Q: The target is methylated-DNA--protein-cysteine methyltransferase from Mycolicibacterium paratuberculosis: MIEYRTVDSPIGLLTLAGRDPVLTNLRMVDQTYEPSRTGWTENPRAFAGAVEQLGAYFAGELTEFDIELDLRGSEFQRRVWRALQTIPYGETRSYGEIAEQIGAPGAARAVGLANGHNPIAIVVPCHRVIGASGKLTGYGGGLDRKQTLLALERRHSPASLTLFD

The starting design is an 89-residue minibinder: MEMTPIEKELYYAALLVKQAIRNYRRAVRRGASSRRLRRAARAVIRAYRRFEREYREALAEGAPISPKLREAFEKQLREARELIRELRQ

Predicted structure:
Amino acid sequence: MIEYRTVDSPIGLLTLAGRDPVLTNLRMVDQTYEPSRTGWTENPRAFAGAVEQLGAYFAGELTEFDIELDLRGSEFQRRVWRALQTIPYGETRSYGEIAEQIGAPGAARAVGLANGHNPIAIVVPCHRVIGASGKLTGYGGGLDRKQTLLALERRHSPASLTLFD
Amino acid sequence: MEMTPIEKELYYAALLVKQAIRNYRRAVRRGASSRRLRRAARAVIRAYRRFEREYREALAEGAPISPKLREAFEKQLREARELIRELRQ
């Protein structure tokens, strides 16, 4: 049985779904590739740990999520999504770099498609993958949200600090 | 400043400590909930332990670390230790 809840955020309403405490979905309003929600049951108390962590994330207080995930997709999709989880907070990678990392050099377009089908936004950081030139080329929740997430992370990244003042 | 690979690794680890302390102090100033303060405090402790271990291991292996970086690392360790001591009171 899949439970879901919604939570407000600086990028709009977010929907969390899964088997508490294990997430299978985190979605933004009007995100592409919307799944069927048939059989989902609302539980406004579900995923309390994930909700607390999302609050800390948007406040710039959390750089690593500690949430159990169940990533359901093709073998290729799961390889991409797991590679996304290796991208440190405040950093980005190109689609080609991810393709090389998963042993599929030259598959940047296929990586981009898998990136767009990411079922658990933010926690699986598909927003951290960008074009080779540094351009933001697409995001299932819209480029404005992608820019907001990246700007938040850059503002609070350790790379913005120095040990020499 | 040009740094060796080990110096870059240690520098980044030290920055993670600095960031965690900054986050904790900001949360205190904002009046964050007890749950958020505990999470921020644990992040400081975790970052400190990782950095201290890596720094200690690098020194034990004789890794070349410039005197300027060594001073900065020692300062960051002292700051973290002081905060952690306060957290345990």
């Amino acid at each position: 049985m899949i439970e879901y809840r919604t939570v407000d955020s600086p990028i709009g309403l977010l929907t969390l779904a899964g088997r508490d405490p294990v997430l299978t979905n985190l979605r933004m309003v009007d995100q592409t590739y919307e799944p069927s929600r048939t059989g989902w049951t609302e539980n406004p108390r579900a995923f309390a740990g994930a909700v607390e962590q999302l609050g800390a994330y948007f406040a710039g207080e959390l750089t690593e999520f500690d949430i159990e995930l169940d990533l359901r997709g093709s073998e290729f999709q799961r390889r991409v999504w797991r590679a996304l989880q290796t991208i440190p907070y405040g950093e980005t990678r190109s689609y080609g770099e991810i393709a090389e990392q998963i042993g599929a050099p030259g598959a940047a377009r296929a990586v981009g498609l898998a990136n767009g089908h990411n079922p658990i936004a933010i926690v699986v950081p598909c927003h951290r993958v960008i074009g080779a030139s540094g351009k933001l080329t697409g995001y299932g929740g819209g480029l404005d949200r992608k820019q907001t997430l990246l700007a938040l992370e850059r503002r609070h990244s350790p790379a913005s600090l120095t040990l020499f003042d | 400043m040009e740094m060796t690979p080990i110096e870059k690794e240690l520098y980044y680890a030290a920055l993670l400590v600095k960031q965690a302390i900054r986050n904790y102090r900001r949360a205190v100033r904002r009046g964050a909930s007890s749950r958020r303060l505990r999470r921020a405090a644990r992040a400081v402790i975790r970052a400190y332990r990782r950095f201290e271990r890596e720094y200690r291991e690098a020194l034990a292996e004789g890794a070349p670390i410039s005197p300027k970086l060594r001073e900065a690392f020692e300062k960051q360790l002292r700051e973290a230790r002081e905060l952690i001591r306060e957290l345990r009171q």

How does it sit?

A: Every structure and outcome here is a model's prediction, untested by experiment. The binder's first helix lies along the target's C-terminal tail, from Pro158 to Asp165, and reaches the target's loop around Glu61. Its second helix meets the target's Glu52 and Gln53, and its third covers the target's Leu163 and Phe164.

Q: How does Y12M/A27G in the binder affect the bound state?

A: It is predicted to be greatly destabilised. In the first helix, Tyr12 grazes the target's Pro88, Glu91 and Pro158, while Ala27 brushes its Glu61. The variant has no reliable pose. Glycine may loosen the helix, but the two replacements cannot be judged separately.

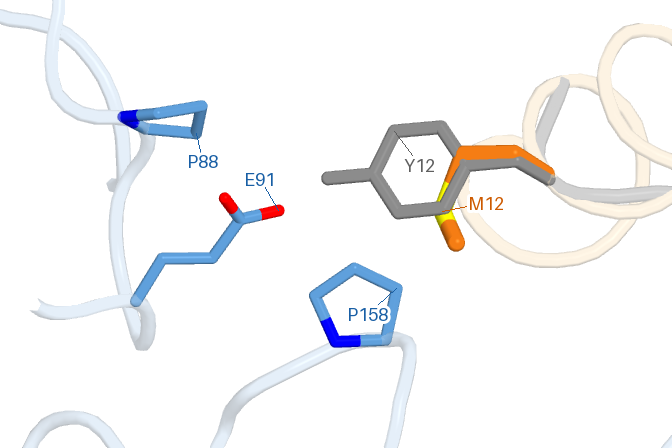
Y12M overlaid on the earlier pose near the target's Pro88, Glu91 and Pro158, with the old side chain gray, the new one orange and target residues blue. In every panel, a dashed line is a polar contact in that particular model; the text counts only contacts that most of the models share.

Q: Does Y12R reduce the binder's hold?

A: Yes, the predicted hold is weaker, and the binder's placement becomes uncertain. Tyr12's faint contacts explain little, though its ring may suit the nearby target prolines better than a flexible, charged chain.

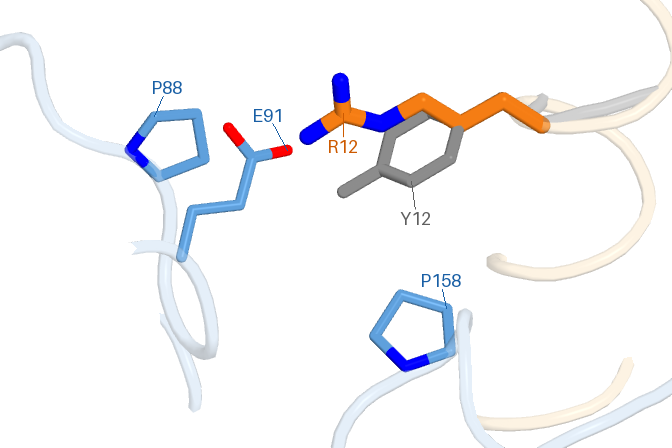
Y12R overlaid on the earlier pose near the target's Pro88, Glu91 and Pro158.

Q: What would you anticipate from L15V?

A: A decline in predicted binding. The binder's Leu15 nestles among the target's Pro158, Leu161, Thr162 and Leu163. Valine gives no dependable pose, probably because it is too short to fill that space.

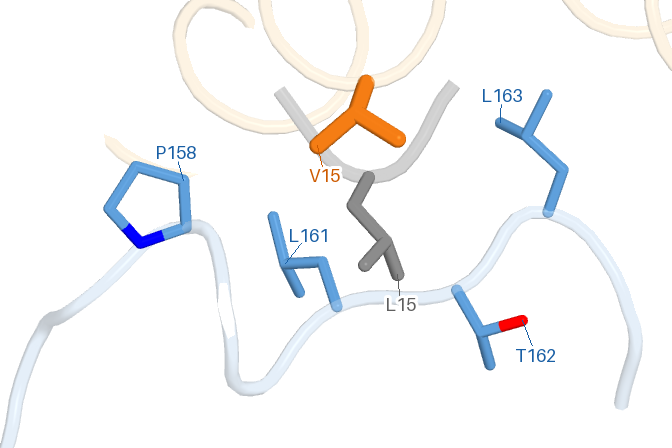
L15V beside the target's Pro158, Leu161, Thr162 and Leu163.

Q: What does K18R do to the bound state?

A: Its predicted stability is about the same. The binder's Lys18 rests against the target's Leu161, hydrogen-bonds to the Thr162 backbone and forms a salt bridge with Asp165. Arginine keeps the charge, but the binder sits differently, with Arg18 hydrogen-bonding to the target's Gln147. The starting design remains the running best.

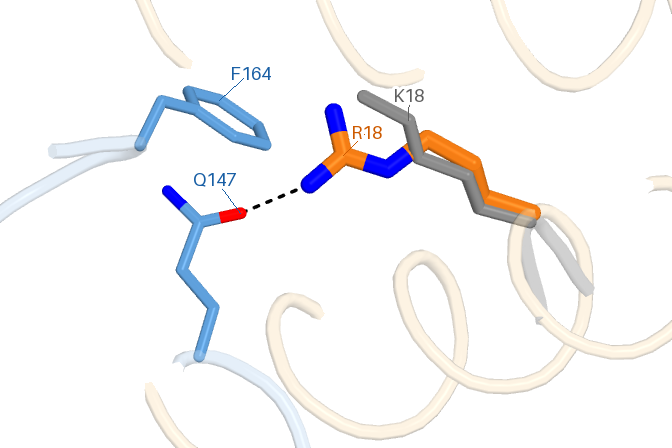
K18R with the target's Gln147 and Phe164, the old binder overlaid on the new pose.

Q: Does N23E/R36K weaken the hold?

A: Yes, in the model it does, leaving no clear pose. Asn23, in the binder's first helix, touches the target's Glu61, and Arg36, in the second, skims its Glu52, Ala56 and neighbours. Glu23 might be repelled by Glu61, but Lys36 could also contribute.

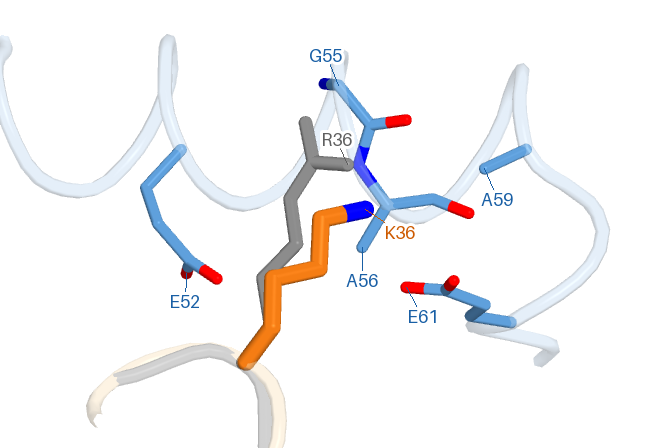
R36K overlaid on the earlier pose near the target's Glu52, Ala56 and Glu61.

Q: What outcome would you expect from R36L/Q76K?

A: A predicted improvement, making this the running best. Where the binder's Arg36 only skims the surface, Leu36 settles against the target's Glu52 and Ala56. Position 76, in the third helix, grazes the target's Leu163 either way. The binder's Arg26 and Arg30 gain contact with the target's Glu61, and Arg26 hydrogen-bonds to its His156, while the binder's Met1, Arg35 and Arg39 lose some packing. Leucine's nonpolar fit is a plausible cause, though neither replacement is assessed alone.

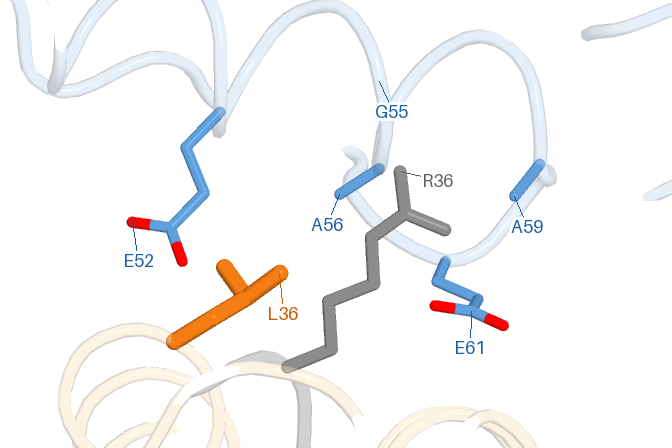
R36L beside the target's Glu52, Ala56 and Glu61.

Q: How is the bound state affected by L16E?

A: It is strongly destabilised in the prediction, with no trustworthy pose. The binder's Leu16 lies against the target's Pro158, whose nonpolar ring offers nothing to compensate a charge.

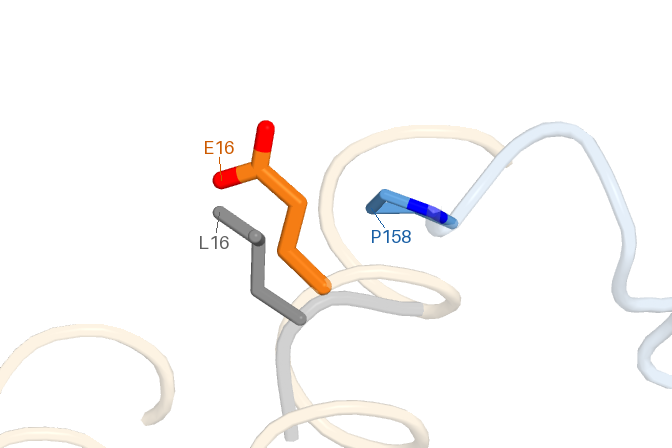
L16E beside the target's Pro158.

Q: Does K18M loosen the hold?

A: Yes, the computed hold is much weaker. Methionine lies against the target's Leu161, Thr162 and Leu163, but cannot make lysine's hydrogen bond or its salt bridge to Asp165. The binder's Arg26 also loses its bond to the target's His156. Nonpolar contact apparently cannot substitute for a charged tip here.

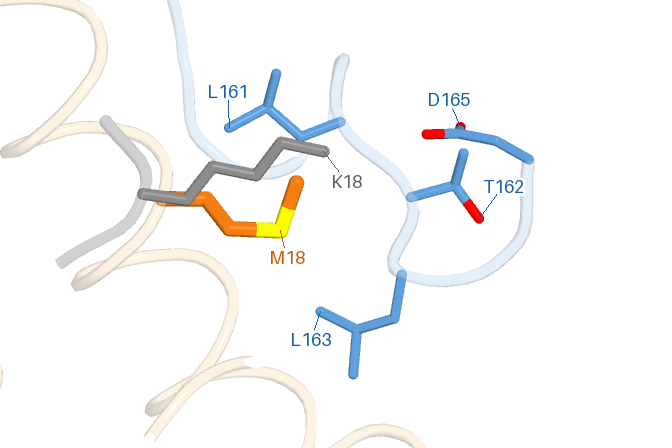
K18M beside the target's Leu161, Thr162, Leu163 and Asp165.

Q: What would A27I do to binding?

A: A steep decline is predicted, and the pose is unresolved. The binder's Ala27 only brushes the target's Glu61, so a bulky, branched side chain may crowd that loop.

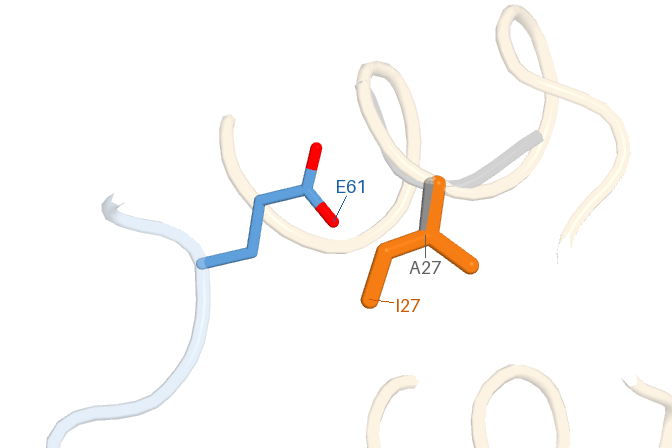
A27I overlaid on the earlier pose near the target's Glu61.

Q: What is the impact of R26I/R30Y on the bound state?

A: The model has it severely destabilised. The binder's Arg26 hydrogen-bonds to the target's His156 and Ala59 backbone, while Arg30 forms a salt bridge with its Glu61. No convincing pose remains. Removing positive charge beside this acidic loop is a likely cause, though each replacement's share is unknown.

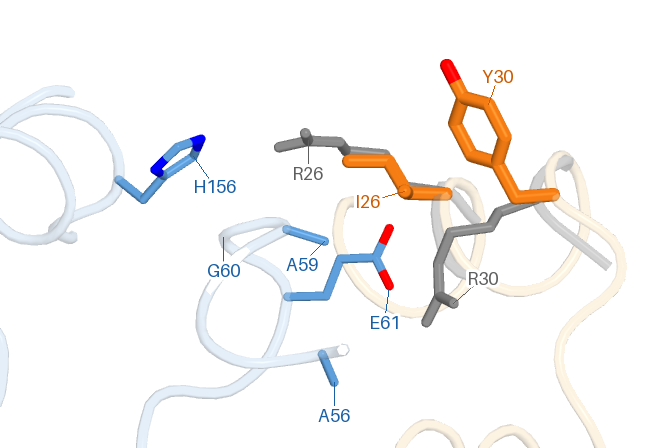
R26I/R30Y overlaid on the earlier pose near the target's Ala59, Glu61 and His156.

Q: Does N23A reduce the hold?

A: No, the predicted hold becomes firmer, and this is now the running best. Alanine keeps asparagine's contact with the target's Glu61. The binder's Ala27 now rests on Glu61 too, while its Arg22 meets the target's Leu161 and its Arg26 bonds to the Gly60 backbone. The binder's Ala72 loses touch with the target's Phe164. A small, helix-favoring residue may let the helix seat more closely.

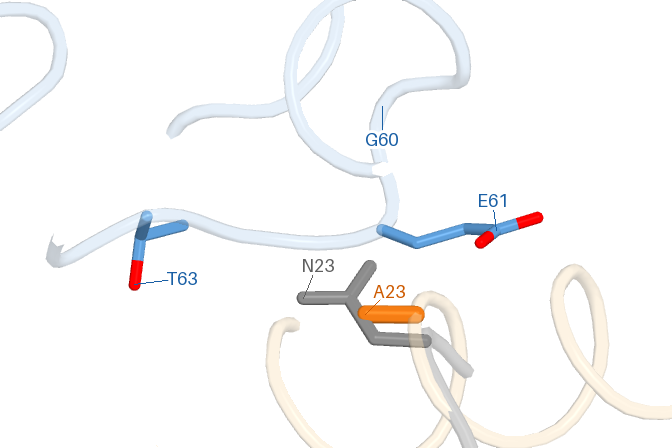
N23A beside the target's Gly60, Glu61 and Thr63.

Q: What do you anticipate for A14E?

A: A large drop in predicted binding, with no settled pose. The binder's Ala14 sits against the target's Leu163, where glutamate would probably force both bulk and charge into a nonpolar contact.

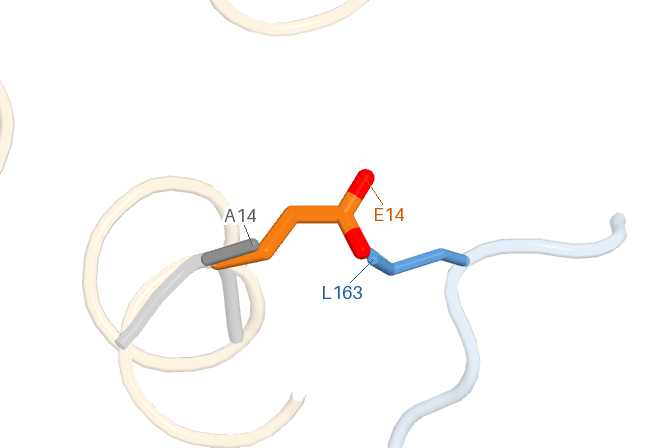
A14E overlaid on the earlier pose near the target's Leu163.

Q: How does the bound state respond to A14N/A32E?

A: It is predicted to be far less stable, and the binder cannot be placed reliably. Asparagine puts a polar group by the target's Leu163. The binder's Ala32, in a loop, grazes the target's Glu61, so glutamate there could bring like charges together. Either or both may be responsible.

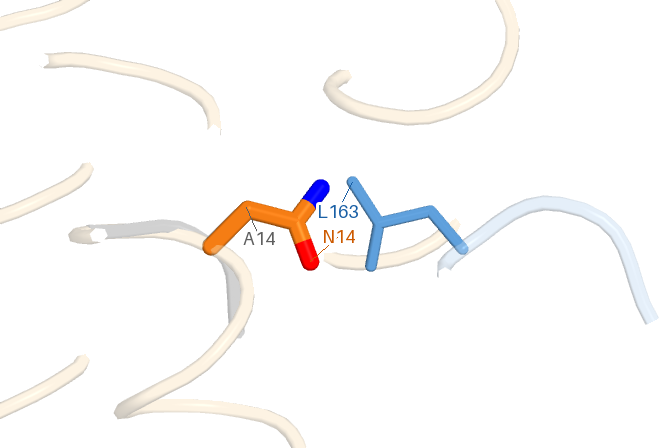
A14N overlaid on the earlier pose near the target's Leu163.

Q: Does K18H lessen the hold?

A: Yes, sharply, according to the prediction, which gives no firm pose. Histidine is shorter than lysine and mostly uncharged, so it is unlikely to reproduce the links to the target's Thr162 and Asp165.

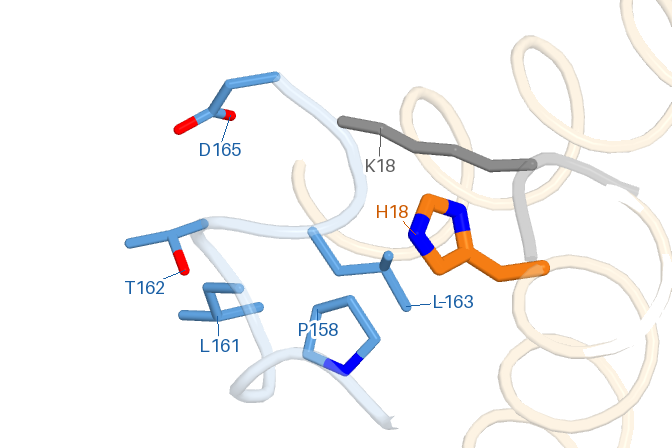
K18H beside the target's Leu161, Thr162 and Asp165.

Q: What should follow from A43K?

A: An improvement in predicted binding, so this variant becomes the running best. Ala43, in the binder's second helix, has no consistent contact, whereas lysine reaches the target's Glu64 and forms a salt bridge, which plausibly explains the gain. The binder's Ala72 also regains the target's Phe164.

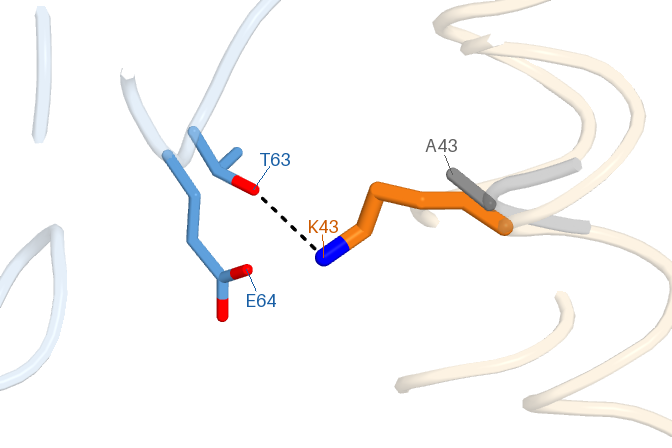
A43K beside the target's Thr63 and Glu64.

Q: How would you characterise the bound state with A23P?

A: Greatly destabilised, in the model. Like alanine, proline touches the target's Glu61, and the binder's Met1 even gains contact with the target's Phe164, so contacts do not explain the loss. Proline lacks a backbone hydrogen-bond donor and may strain the first helix.

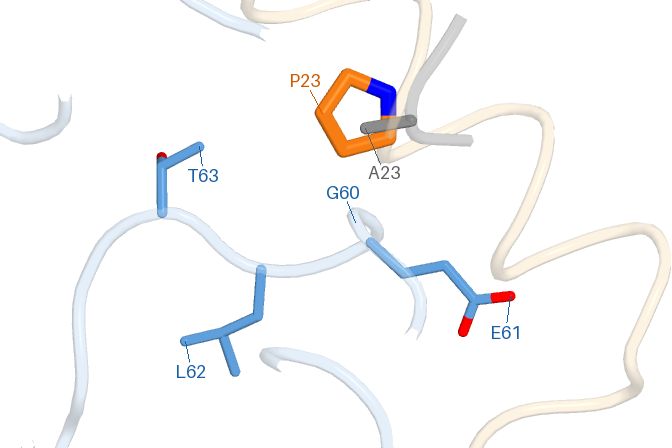
A23P beside the target's Gly60, Glu61, Leu62 and Thr63.

Q: Does A27R/R30Y diminish the hold?

A: Yes, the predicted hold is far weaker, with no credible pose. The binder's Ala27 and Arg30 both lie against the target's Glu61, and Arg30 also touches its Ala59. Arginine may be too large at 27, and tyrosine at 30 cannot form the salt bridge, but their effects are not separated.

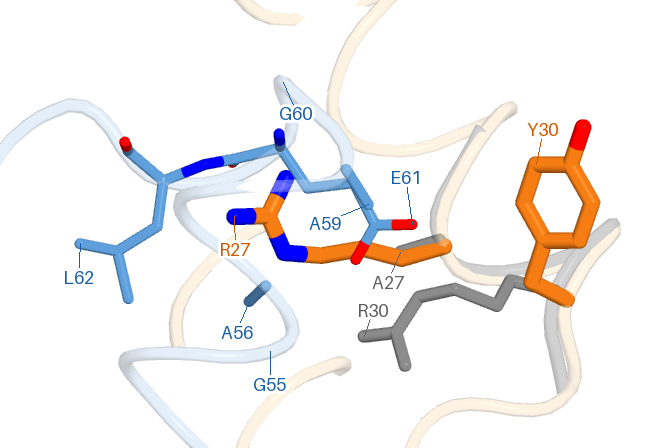
A27R/R30Y overlaid on the earlier pose near the target's Ala59, Gly60 and Glu61.

Q: Which design is best overall?

A: The one carrying N23A/R36L/A43K/Q76K, which is predicted to bind far better than the start, with a confidently modelled interface: MEMTPIEKELYYAALLVKQAIRAYRRAVRRGASSRLLRRAARKVIRAYRRFEREYREALAEGAPISPKLREAFEKKLREARELIRELRQ

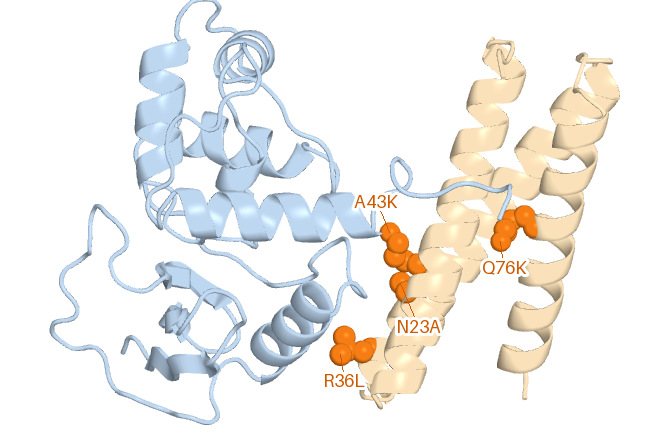
The whole final complex, with the target pale blue, the binder pale orange and side chains that differ from the start as orange spheres.

Q: What does this target want from a binder?

A: At the target's tail, the predictions favor a close nonpolar fit: alanine at binder position 14, leucines at 15 and 16, and tyrosine at 12. The binder's Lys18 supplies a long, positive side chain for the target's Thr162 and Asp165, and arginine matches it only in a different pose. The binder's Tyr11, Lys68, Leu69, Ala72 and Phe73 surround the target's Leu163 and Phe164, although no variant probes them.

Along the target's acidic loop, the predictions favor alanines at binder positions 23 and 27, with positive residues reaching from farther away: Arg30 to the target's Glu61, Arg39 to its Asp66 and Lys43 to its Glu64. The binder's Leu36 appears to suit the target's Glu52 and Ala56. The evidence for Leu36 and for keeping Arg26 and Arg30 comes from paired replacements.

The predictions argue against negative charge at binder position 14 or 16, a shorter side chain at 15, an uncharged one at 18, proline at 23 and bulk at 27.